# Engineering a nanobody against hypoxanthine phosphoribosyltransferase

The target is hypoxanthine phosphoribosyltransferase from the Bacteroidota/Chlorobiota group.

Target sequence: MHKIDSIEKDVVIVGAEKFVTLFNEETIQRRVKEMAAQISEDYKGKTPVFIGVLNGAFIFLSDLIKEVKSDCEIDFFKLSSYGDEKISSGNVKLLKELNCDVSGRDIIIVEDIVDSGLSIKFIEELFSRHTPASMKVCALLVKPNSLKYEVKIDYIGFNIPSKFVIGYGLDYAQKFRNLKNIYVLSE

Starting nanobody, numbered sequentially rather than by an antibody scheme: QVQLVESGGGLVQAGGSLRLSCAASGFDSDVWRMEWYRQAPGKEREGVASIYWNGHGTRYADSVKGRFTISRDNAKNTVYLQMNSLKPEDTAVYYCNVEDFLSPKGLPEYWGQGTQVTVSA

This is the structural model for those sequences.
Amino acid sequence: MHKIDSIEKDVVIVGAEKFVTLFNEETIQRRVKEMAAQISEDYKGKTPVFIGVLNGAFIFLSDLIKEVKSDCEIDFFKLSSYGDEKISSGNVKLLKELNCDVSGRDIIIVEDIVDSGLSIKFIEELFSRHTPASMKVCALLVKPNSLKYEVKIDYIGFNIPSKFVIGYGLDYAQKFRNLKNIYVLSE
Amino acid sequence: QVQLVESGGGLVQAGGSLRLSCAASGFDSDVWRMEWYRQAPGKEREGVASIYWNGHGTRYADSVKGRFTISRDNAKNTVYLQMNSLKPEDTAVYYCNVEDFLSPKGLPEYWGQGTQVTVSA
């Protein structure tokens, strides 16, 4: 039985697996502020639409948008994972569509983590049909050595080793998204 | 330019101790992972021990558990490897490596030139 208290522990135990703190709340928020400042400068005089990829990006997007210093809009969509019975092998499916019209807009896609790059490739293809003014990708975490697709990520929080992580929106079987820290699997 | 300088190697009798240091210069990140590797003559390079900047996630190869201890001094940008109860099979060139999590260029690895450790029977 594992307990998470109000002060984030250095270690989270899940069954036989041990997770140790990779980034604490202070480190994450410092980086989010830096990213927001860069985005605010790059989009000065514009009104970008931040589009979060559910579910994992919701905390990062929320913290990011609070630090952006210009007018902006927010929308979400949700993609399926590979292996869902509703999805053919090797495909990603759009489960929740955007509410906004992206034609002529400056789009910032917000991801919690880019691993293989499959979701980014799908999103690039999806938006190729819609003629946005621009599209950039903002990811809190990137595993550069896990990439299987050529993708461009314009705002990177941290590049990390190809190891399993949880917390701050990142889940393990839908749990632990609400942890304030990001933890990495310790072997 | 990032430079890693290993020091503390030398010749020691079996059962003895050495402390290796890896000092980083030109390295401005405060989020990283550092690892010691070793390479014996005619063998492939193998990982020995690793540590994150925050002191978490220490890991050791099975062959050195209980004998080697990795530690860090962030104020000096230096990582240490305390090697106790040394054995002839620990003879190798020891290298340090760092991965910078804040680099915009992916996850670059920086390597030192290595320090020789020789353990006599």
């Amino acid at each position: 039985m594992h307990k998470i208290d109000s002060i984030e522990k250095d270690v989270v135990i899940v069954g036989a697996e041990k997770f140790v703190t990779l980034f604490n709340e202070e480190t994450i928020q410092r980086r989010v502020k830096e990213m927001a400042a860069q985005i605010s400068e790059d989009y000065k005089g514009k009104t970008p639409v931040f589009i979060g990829v559910l579910n994992g990006a919701f905390i990062f997007l929320s913290d990011l948008i609070k630090e952006v210093k210009s007018d902006c809009e927010i929308d979400f969509f949700k993609l399926s994972s590979y292996g869902d019975e509703k999805i053919s092998s090797g495909n990603v499916k759009l489960l929740k569509e955007l509410n906004c019209d992206v034609s002529g807009r400056d789009i910032i896609i917000v991801e919690d983590i880019v691993d293989s790059g499959l979701s980014i490739k799908f999103i690039e293809e999806l938006f190729s049909r819609h003629t946005p003014a621009s599209m950039k990708v903002c990811a809190l975490l990137v595993k550069p050595n896990s990439l299987k697709y050529e993708v461009k990520i314009d705002y990177i929080g941290f590049n990390i080793p190809s190891k399993f992580v949880i917390g701050y929106g990142l889940d393990y079987a839908q749990k632990f998204r609400n942890l304030k820290n990001i933890y990495v699997l310790s072997e | 330019q990032v430079q890693l300088v290993e020091s503390g190697g030398g010749l020691v009798q079996a059962g003895g101790s050495l402390r290796l240091s890896c000092a980083a210069s030109g390295f401005d990140s405060d989020v990283w992972r550092m690892e010691w590797y070793r390479q014996a003559p005619g063998k492939e390079r193998e990982g020995v021990a690793s540590i994150y900047w925050n002191g978490h996630g220490t890991r050791y190869a099975d062959s050195v558990k209980g004998r080697f201890t990795i530690s860090r001094d962030n104020a000096k940008n230096t990582v240490y490897l305390q090697m106790n109860s040394l054995k002839p099979e620990d003879t190798a060139v020891y290298y340090c490596n760092v991965e910078d999590f804040l680099s915009p260029k992916g996850l670059p690895e920086y390597w030192g030139q290595g320090t020789q450790v020789t353990v006599s029977a």

All structures and effects on binding described here are computed predictions, not measurements.

## The CDR3 and CDR2 contacts

The first variant, G106N, replaces a CDR3 glycine whose backbone forms a hydrogen bond with the target's Asn159. The replacement is predicted to be severely damaging. No reliable binding arrangement emerges, so the new contacts are unknown. The loop may need glycine's small size or its unusual range of backbone angles.

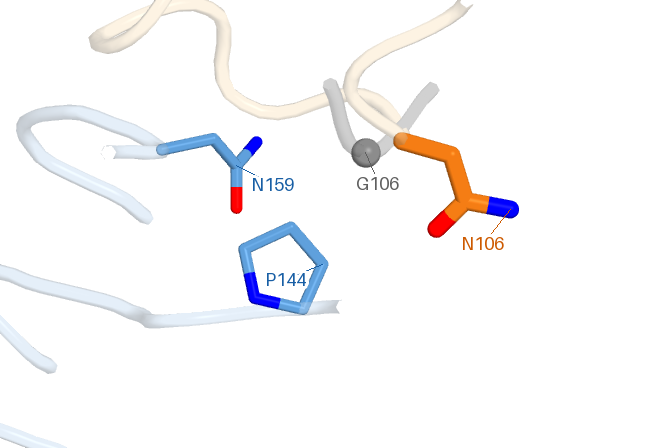
G106N is overlaid on the earlier pose near target Pro144 and Asn159, with the old residue gray, the new one orange and target residues blue. The close-ups each come from a single predicted structure, whose polar contacts are dashed; the description keeps to bonds found in a majority of the models.

F101R changes the binder's Phe101, which rests against target Phe23 and Pro161 and shares a backbone-to-backbone hydrogen bond with Asn159. Arginine is predicted to be highly damaging, and the nanobody cannot be placed with confidence. A charged group is probably costly to bury between these nonpolar residues.

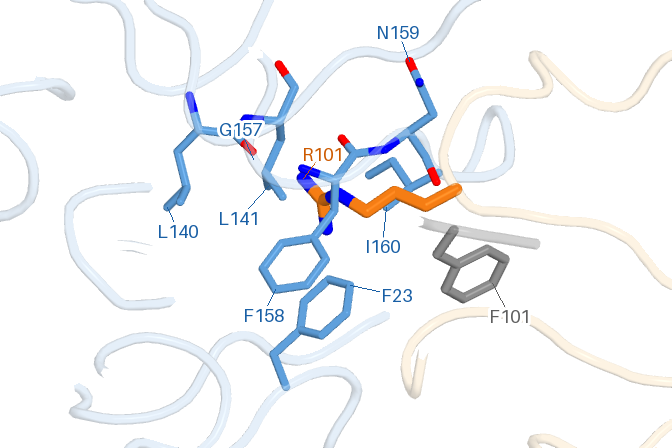
F101R is superimposed on the earlier pose among target residues including Phe23, Phe158 and Asn159.

In CDR2, Y52K substitutes lysine for a tyrosine lying against the target's Leu22 and Val184. The predicted effect is very damaging, leaving the geometry of the complex uncertain. A flexible, charged chain likely cannot cover these two hydrophobic strand residues as a broad ring does.

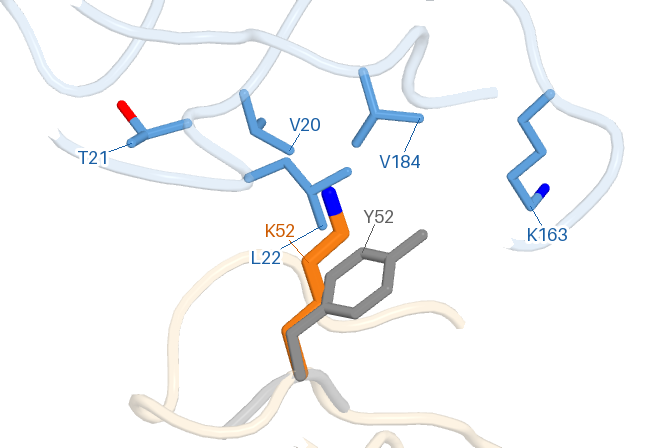
Y52K is laid onto the earlier pose beside target Leu22, Lys163 and Val184.

L102D alters the CDR3 leucine that contacts target Arg31 and Phe158. This variant is predicted to be damaging. Asp102 only grazes the target's Gly157, the salt bridge from binder Asp30 to target Arg30 disappears, and binder Trp53 loses contact with target Leu22 and Phe23. Although an acid might seem a good partner for arginine, nonpolar bulk appears more useful here.

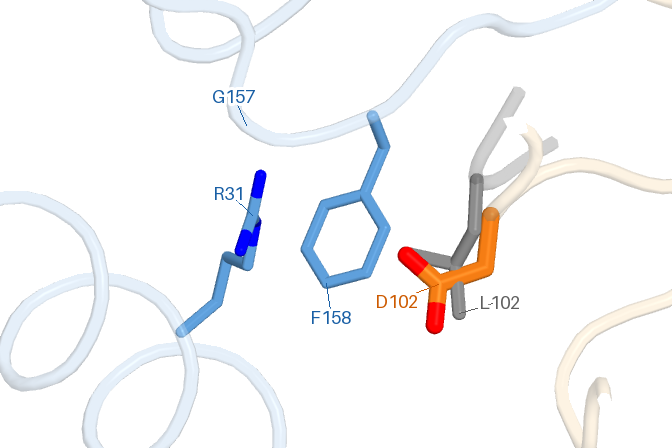
L102D is shown with target Arg31, Gly157 and Phe158.

G106P returns to the glycine whose backbone bonds to target Asn159. Proline is predicted to be strongly damaging and yields no dependable model of the complex. It restricts the backbone and lacks an amide hydrogen, but since asparagine also fares badly, a need for glycine's compactness or flexibility is the simpler inference.

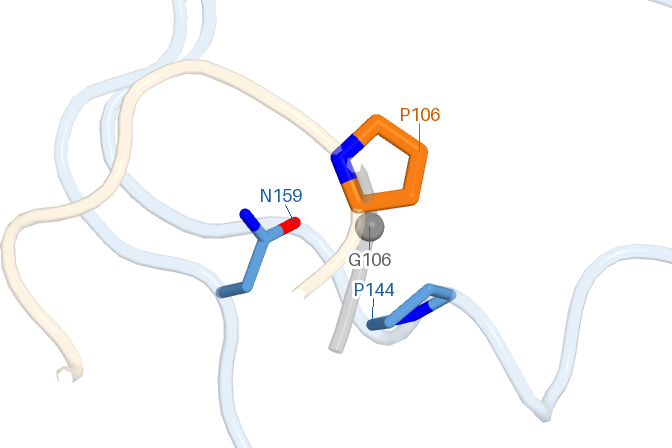
G106P appears beside target Pro144 and Asn159.

## Around the target's Thr21, Leu22 and Phe23

The starting nanobody is still the best design so far. F101Y adds a hydroxyl to its ring that touches target Phe23 and Pro161. The addition is predicted to be damaging. Tyr101 keeps those contacts and the backbone bond to Asn159, and also reaches target Leu22. However, binder Trp53 loses its contact with Leu22, and binder Asn54 its hydrogen bond to target Thr21. Accommodating the hydroxyl may therefore unsettle CDR2.

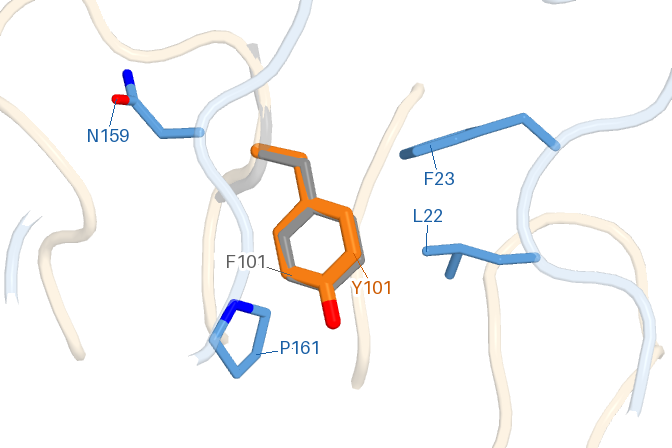
F101Y is shown among target Leu22, Phe23, Asn159 and Pro161.

F101A trims the same ring, between target Phe23 and Pro161, to a methyl group. A severely damaging effect is predicted, with no trustworthy placement of the binder. Alanine can in principle make the same backbone bond, which suggests that side-chain packing is needed as well.

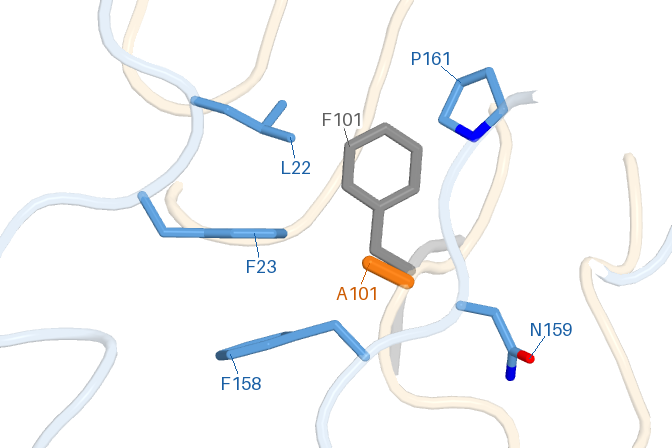
F101A appears with target residues including Phe23, Phe158 and Pro161.

N54S shortens the CDR2 asparagine that hydrogen-bonds to the backbone of target Thr21 and Leu22. Serine is predicted to be highly damaging, and its contacts cannot be assigned reliably. Though polar, it may be too short to reach the strand, and one hydroxyl cannot reproduce the bonding geometry of an amide.

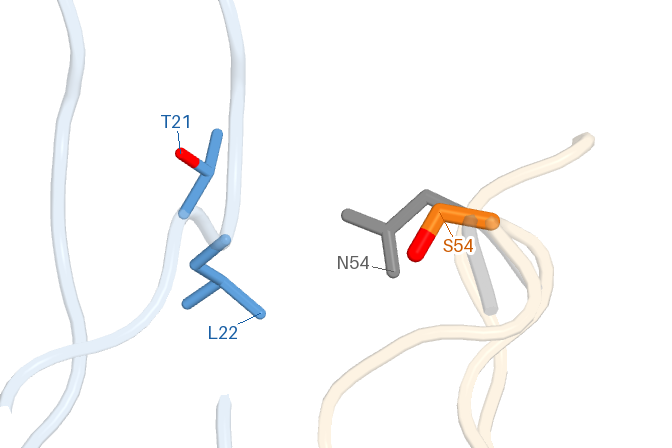
N54S is overlaid on the earlier pose next to target Thr21 and Leu22.

With F101M, a flexible hydrophobic chain takes the place of the ring against target Phe23 and Pro161. The replacement is predicted to be damaging. Met101 retains the Phe23 contact and the backbone bond to Asn159 but touches target Ile160 instead of Pro161, while binder Tyr52 parts from target Val184. Shape seems to matter along with hydrophobicity.

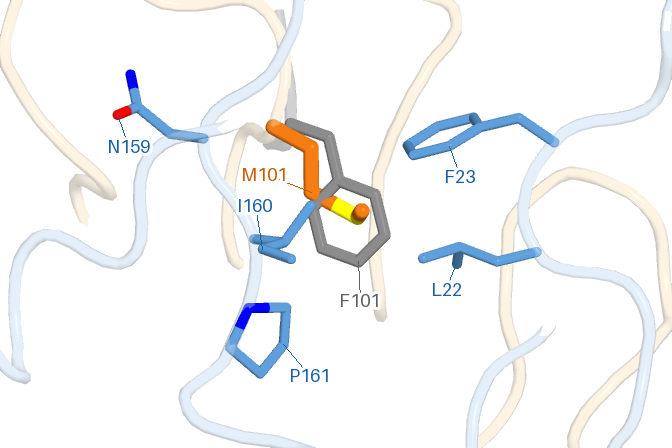
F101M is drawn with target Leu22, Phe23, Asn159, Ile160 and Pro161.

F101S puts a small polar residue where phenylalanine spans target Phe23 and Pro161. It is predicted to be strongly damaging, and no convincing complex results. As with alanine, lost bulk is the likely cause: the large, uncharged tyrosine and methionine cost less at this position.

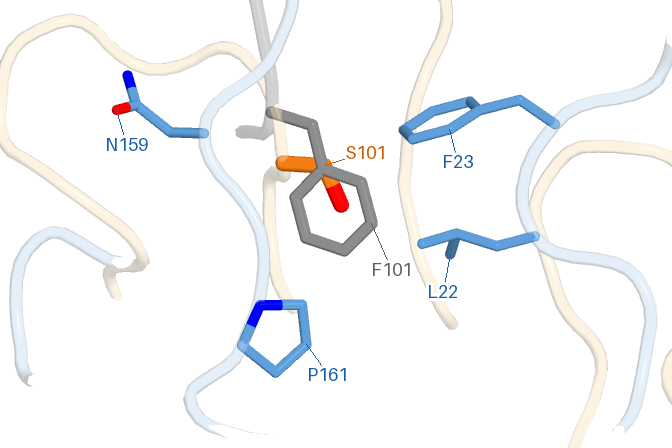
F101S is shown near target Leu22, Phe23, Asn159 and Pro161.

## CDR3 along the target's Asn159 loop

L107P replaces a binder leucine nestled against target Pro144, Asn159, Ile160 and Pro161. The change is predicted to be very damaging, and the binding arrangement becomes uncertain. Proline probably cannot bridge these two target loops, and it may also distort CDR3.

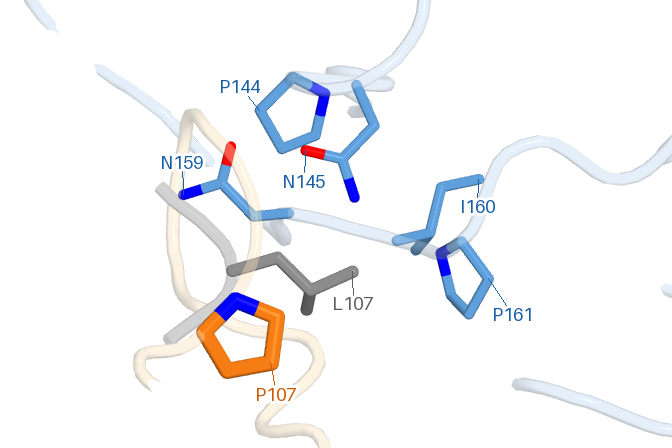
L107P is laid onto the earlier pose with target Pro144, Asn145, Asn159, Ile160 and Pro161.

S103N enlarges a CDR3 serine that makes a backbone hydrogen bond to target Asn159. This replacement is predicted to be advantageous, and the variant becomes the best design so far. Asn103 makes the same bond, so the contacts do not explain the gain.

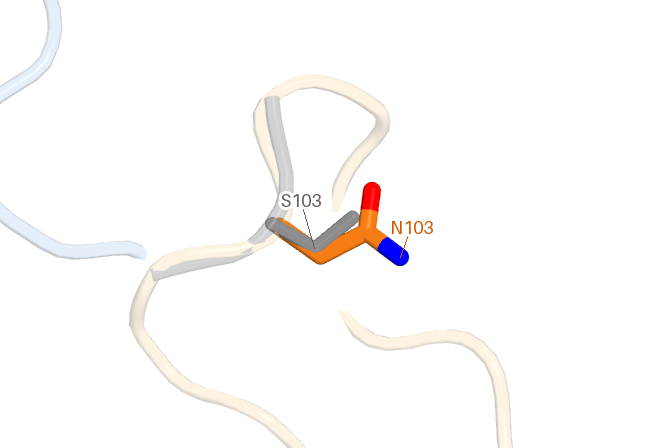
S103N is shown with no target residue near enough to be drawn.

## CDR1 and CDR2 at the hydrophobic surface

On the design carrying Asn103, V31M lengthens a CDR1 valine that sits against target Phe23 and Phe158. Methionine is predicted to be severely damaging. It keeps both contacts and adds target Thr27, in a helix. Elsewhere, binder Trp53 gains a hydrogen bond to the backbone of target Leu22, a residue that binder Phe101 now touches too. However, binder Asp30 loses its salt bridge to target Arg30, and binder His56 its contact with target Thr21. The longer side chain may shift the nanobody at a cost that the added contacts do not repay.

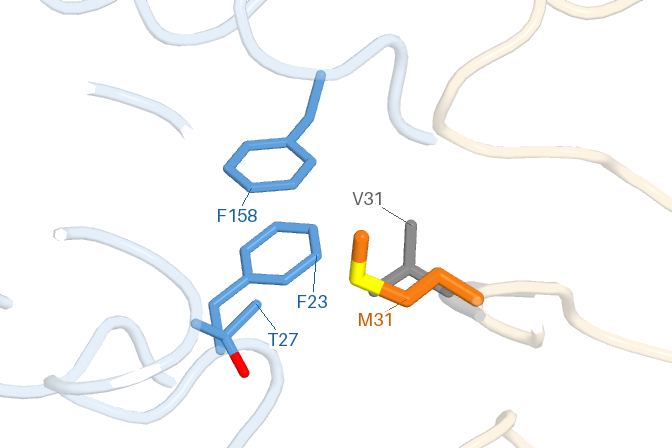
V31M appears with target Phe23, Thr27 and Phe158.

With Val31 retained in the binder, Y52R exchanges the ring covering target Leu22 and Val184 for arginine. The variant is predicted to be highly damaging and has no well-defined position on the target. As with lysine, positive charge likely suits this hydrophobic patch poorly, and the target's nearby Lys163 may add repulsion.

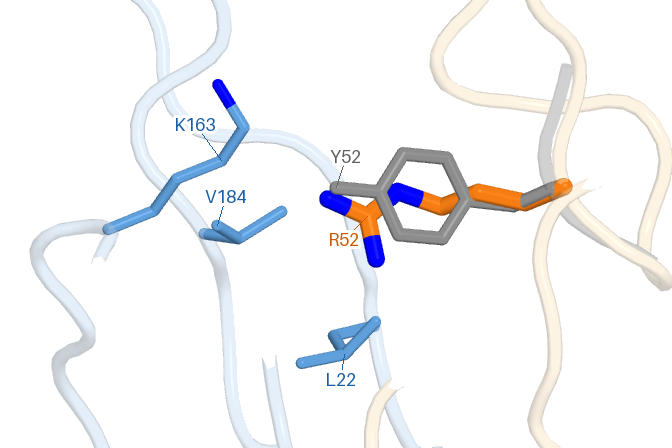
Y52R is superimposed on the earlier pose beside target Leu22, Lys163 and Val184.

W53H, also made on the Asn103 design, replaces the CDR2 tryptophan that leans on target Leu22 and Phe23. Histidine is predicted to be advantageous and is kept. His53 gives up Phe23, but still touches Leu22 and now hydrogen-bonds to its backbone. Binder Phe101 also gains contact with Leu22, while binder Asn54 loses its bond to that residue and binder His56 no longer touches target Thr21. The smaller, more polar ring may fit the strand better, although the new bond is unlikely to guarantee a gain, since a similar one appears with V31M.

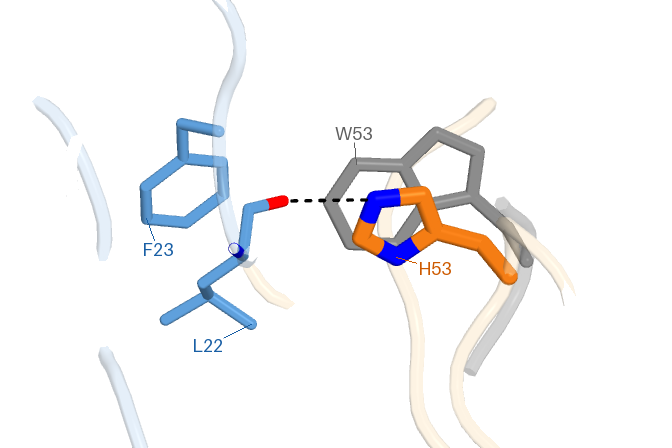
W53H is shown against target Leu22 and Phe23.

## The interface as a whole

The best design overall carries W53H/S103N. Together these replacements are predicted to be strongly advantageous relative to the start, and the interface is modelled with confidence.

Final sequence: QVQLVESGGGLVQAGGSLRLSCAASGFDSDVWRMEWYRQAPGKEREGVASIYHNGHGTRYADSVKGRFTISRDNAKNTVYLQMNSLKPEDTAVYYCNVEDFLNPKGLPEYWGQGTQVTVSA

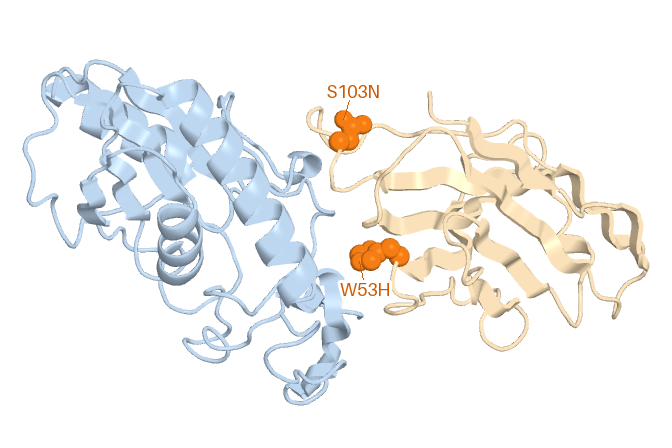
The final complex shows the target in pale blue and the binder in pale orange, with the W53H/S103N side chains as orange spheres.

The predictions favor a binder that covers the target's nonpolar surface with closely fitted side chains. Phenylalanine is preferred at binder position 101, against target Leu22, Phe23 and Pro161, and tyrosine at 52, against Leu22 and Val184. Around them, a compact valine at 31 and a leucine at 102 meet target Phe158, and a leucine at 107 spans the Pro144 and Asn159 loops.

The favored polar contacts are hydrogen bonds from binder His53 and Asn54 to the backbone of target Leu22 and Thr21, and backbone bonds from binder Phe101 and Asn103 to target Asn159. The salt bridge from binder Asp30 to target Arg30 also persists, though no variant tests it alone.

The predictions argue against charge at binder positions 52, 101 and 102, small residues at 54 and 101, a longer chain at 31, proline at 107 and the loss of glycine at 106. At 101, even tyrosine and methionine are expected to bind less well than phenylalanine.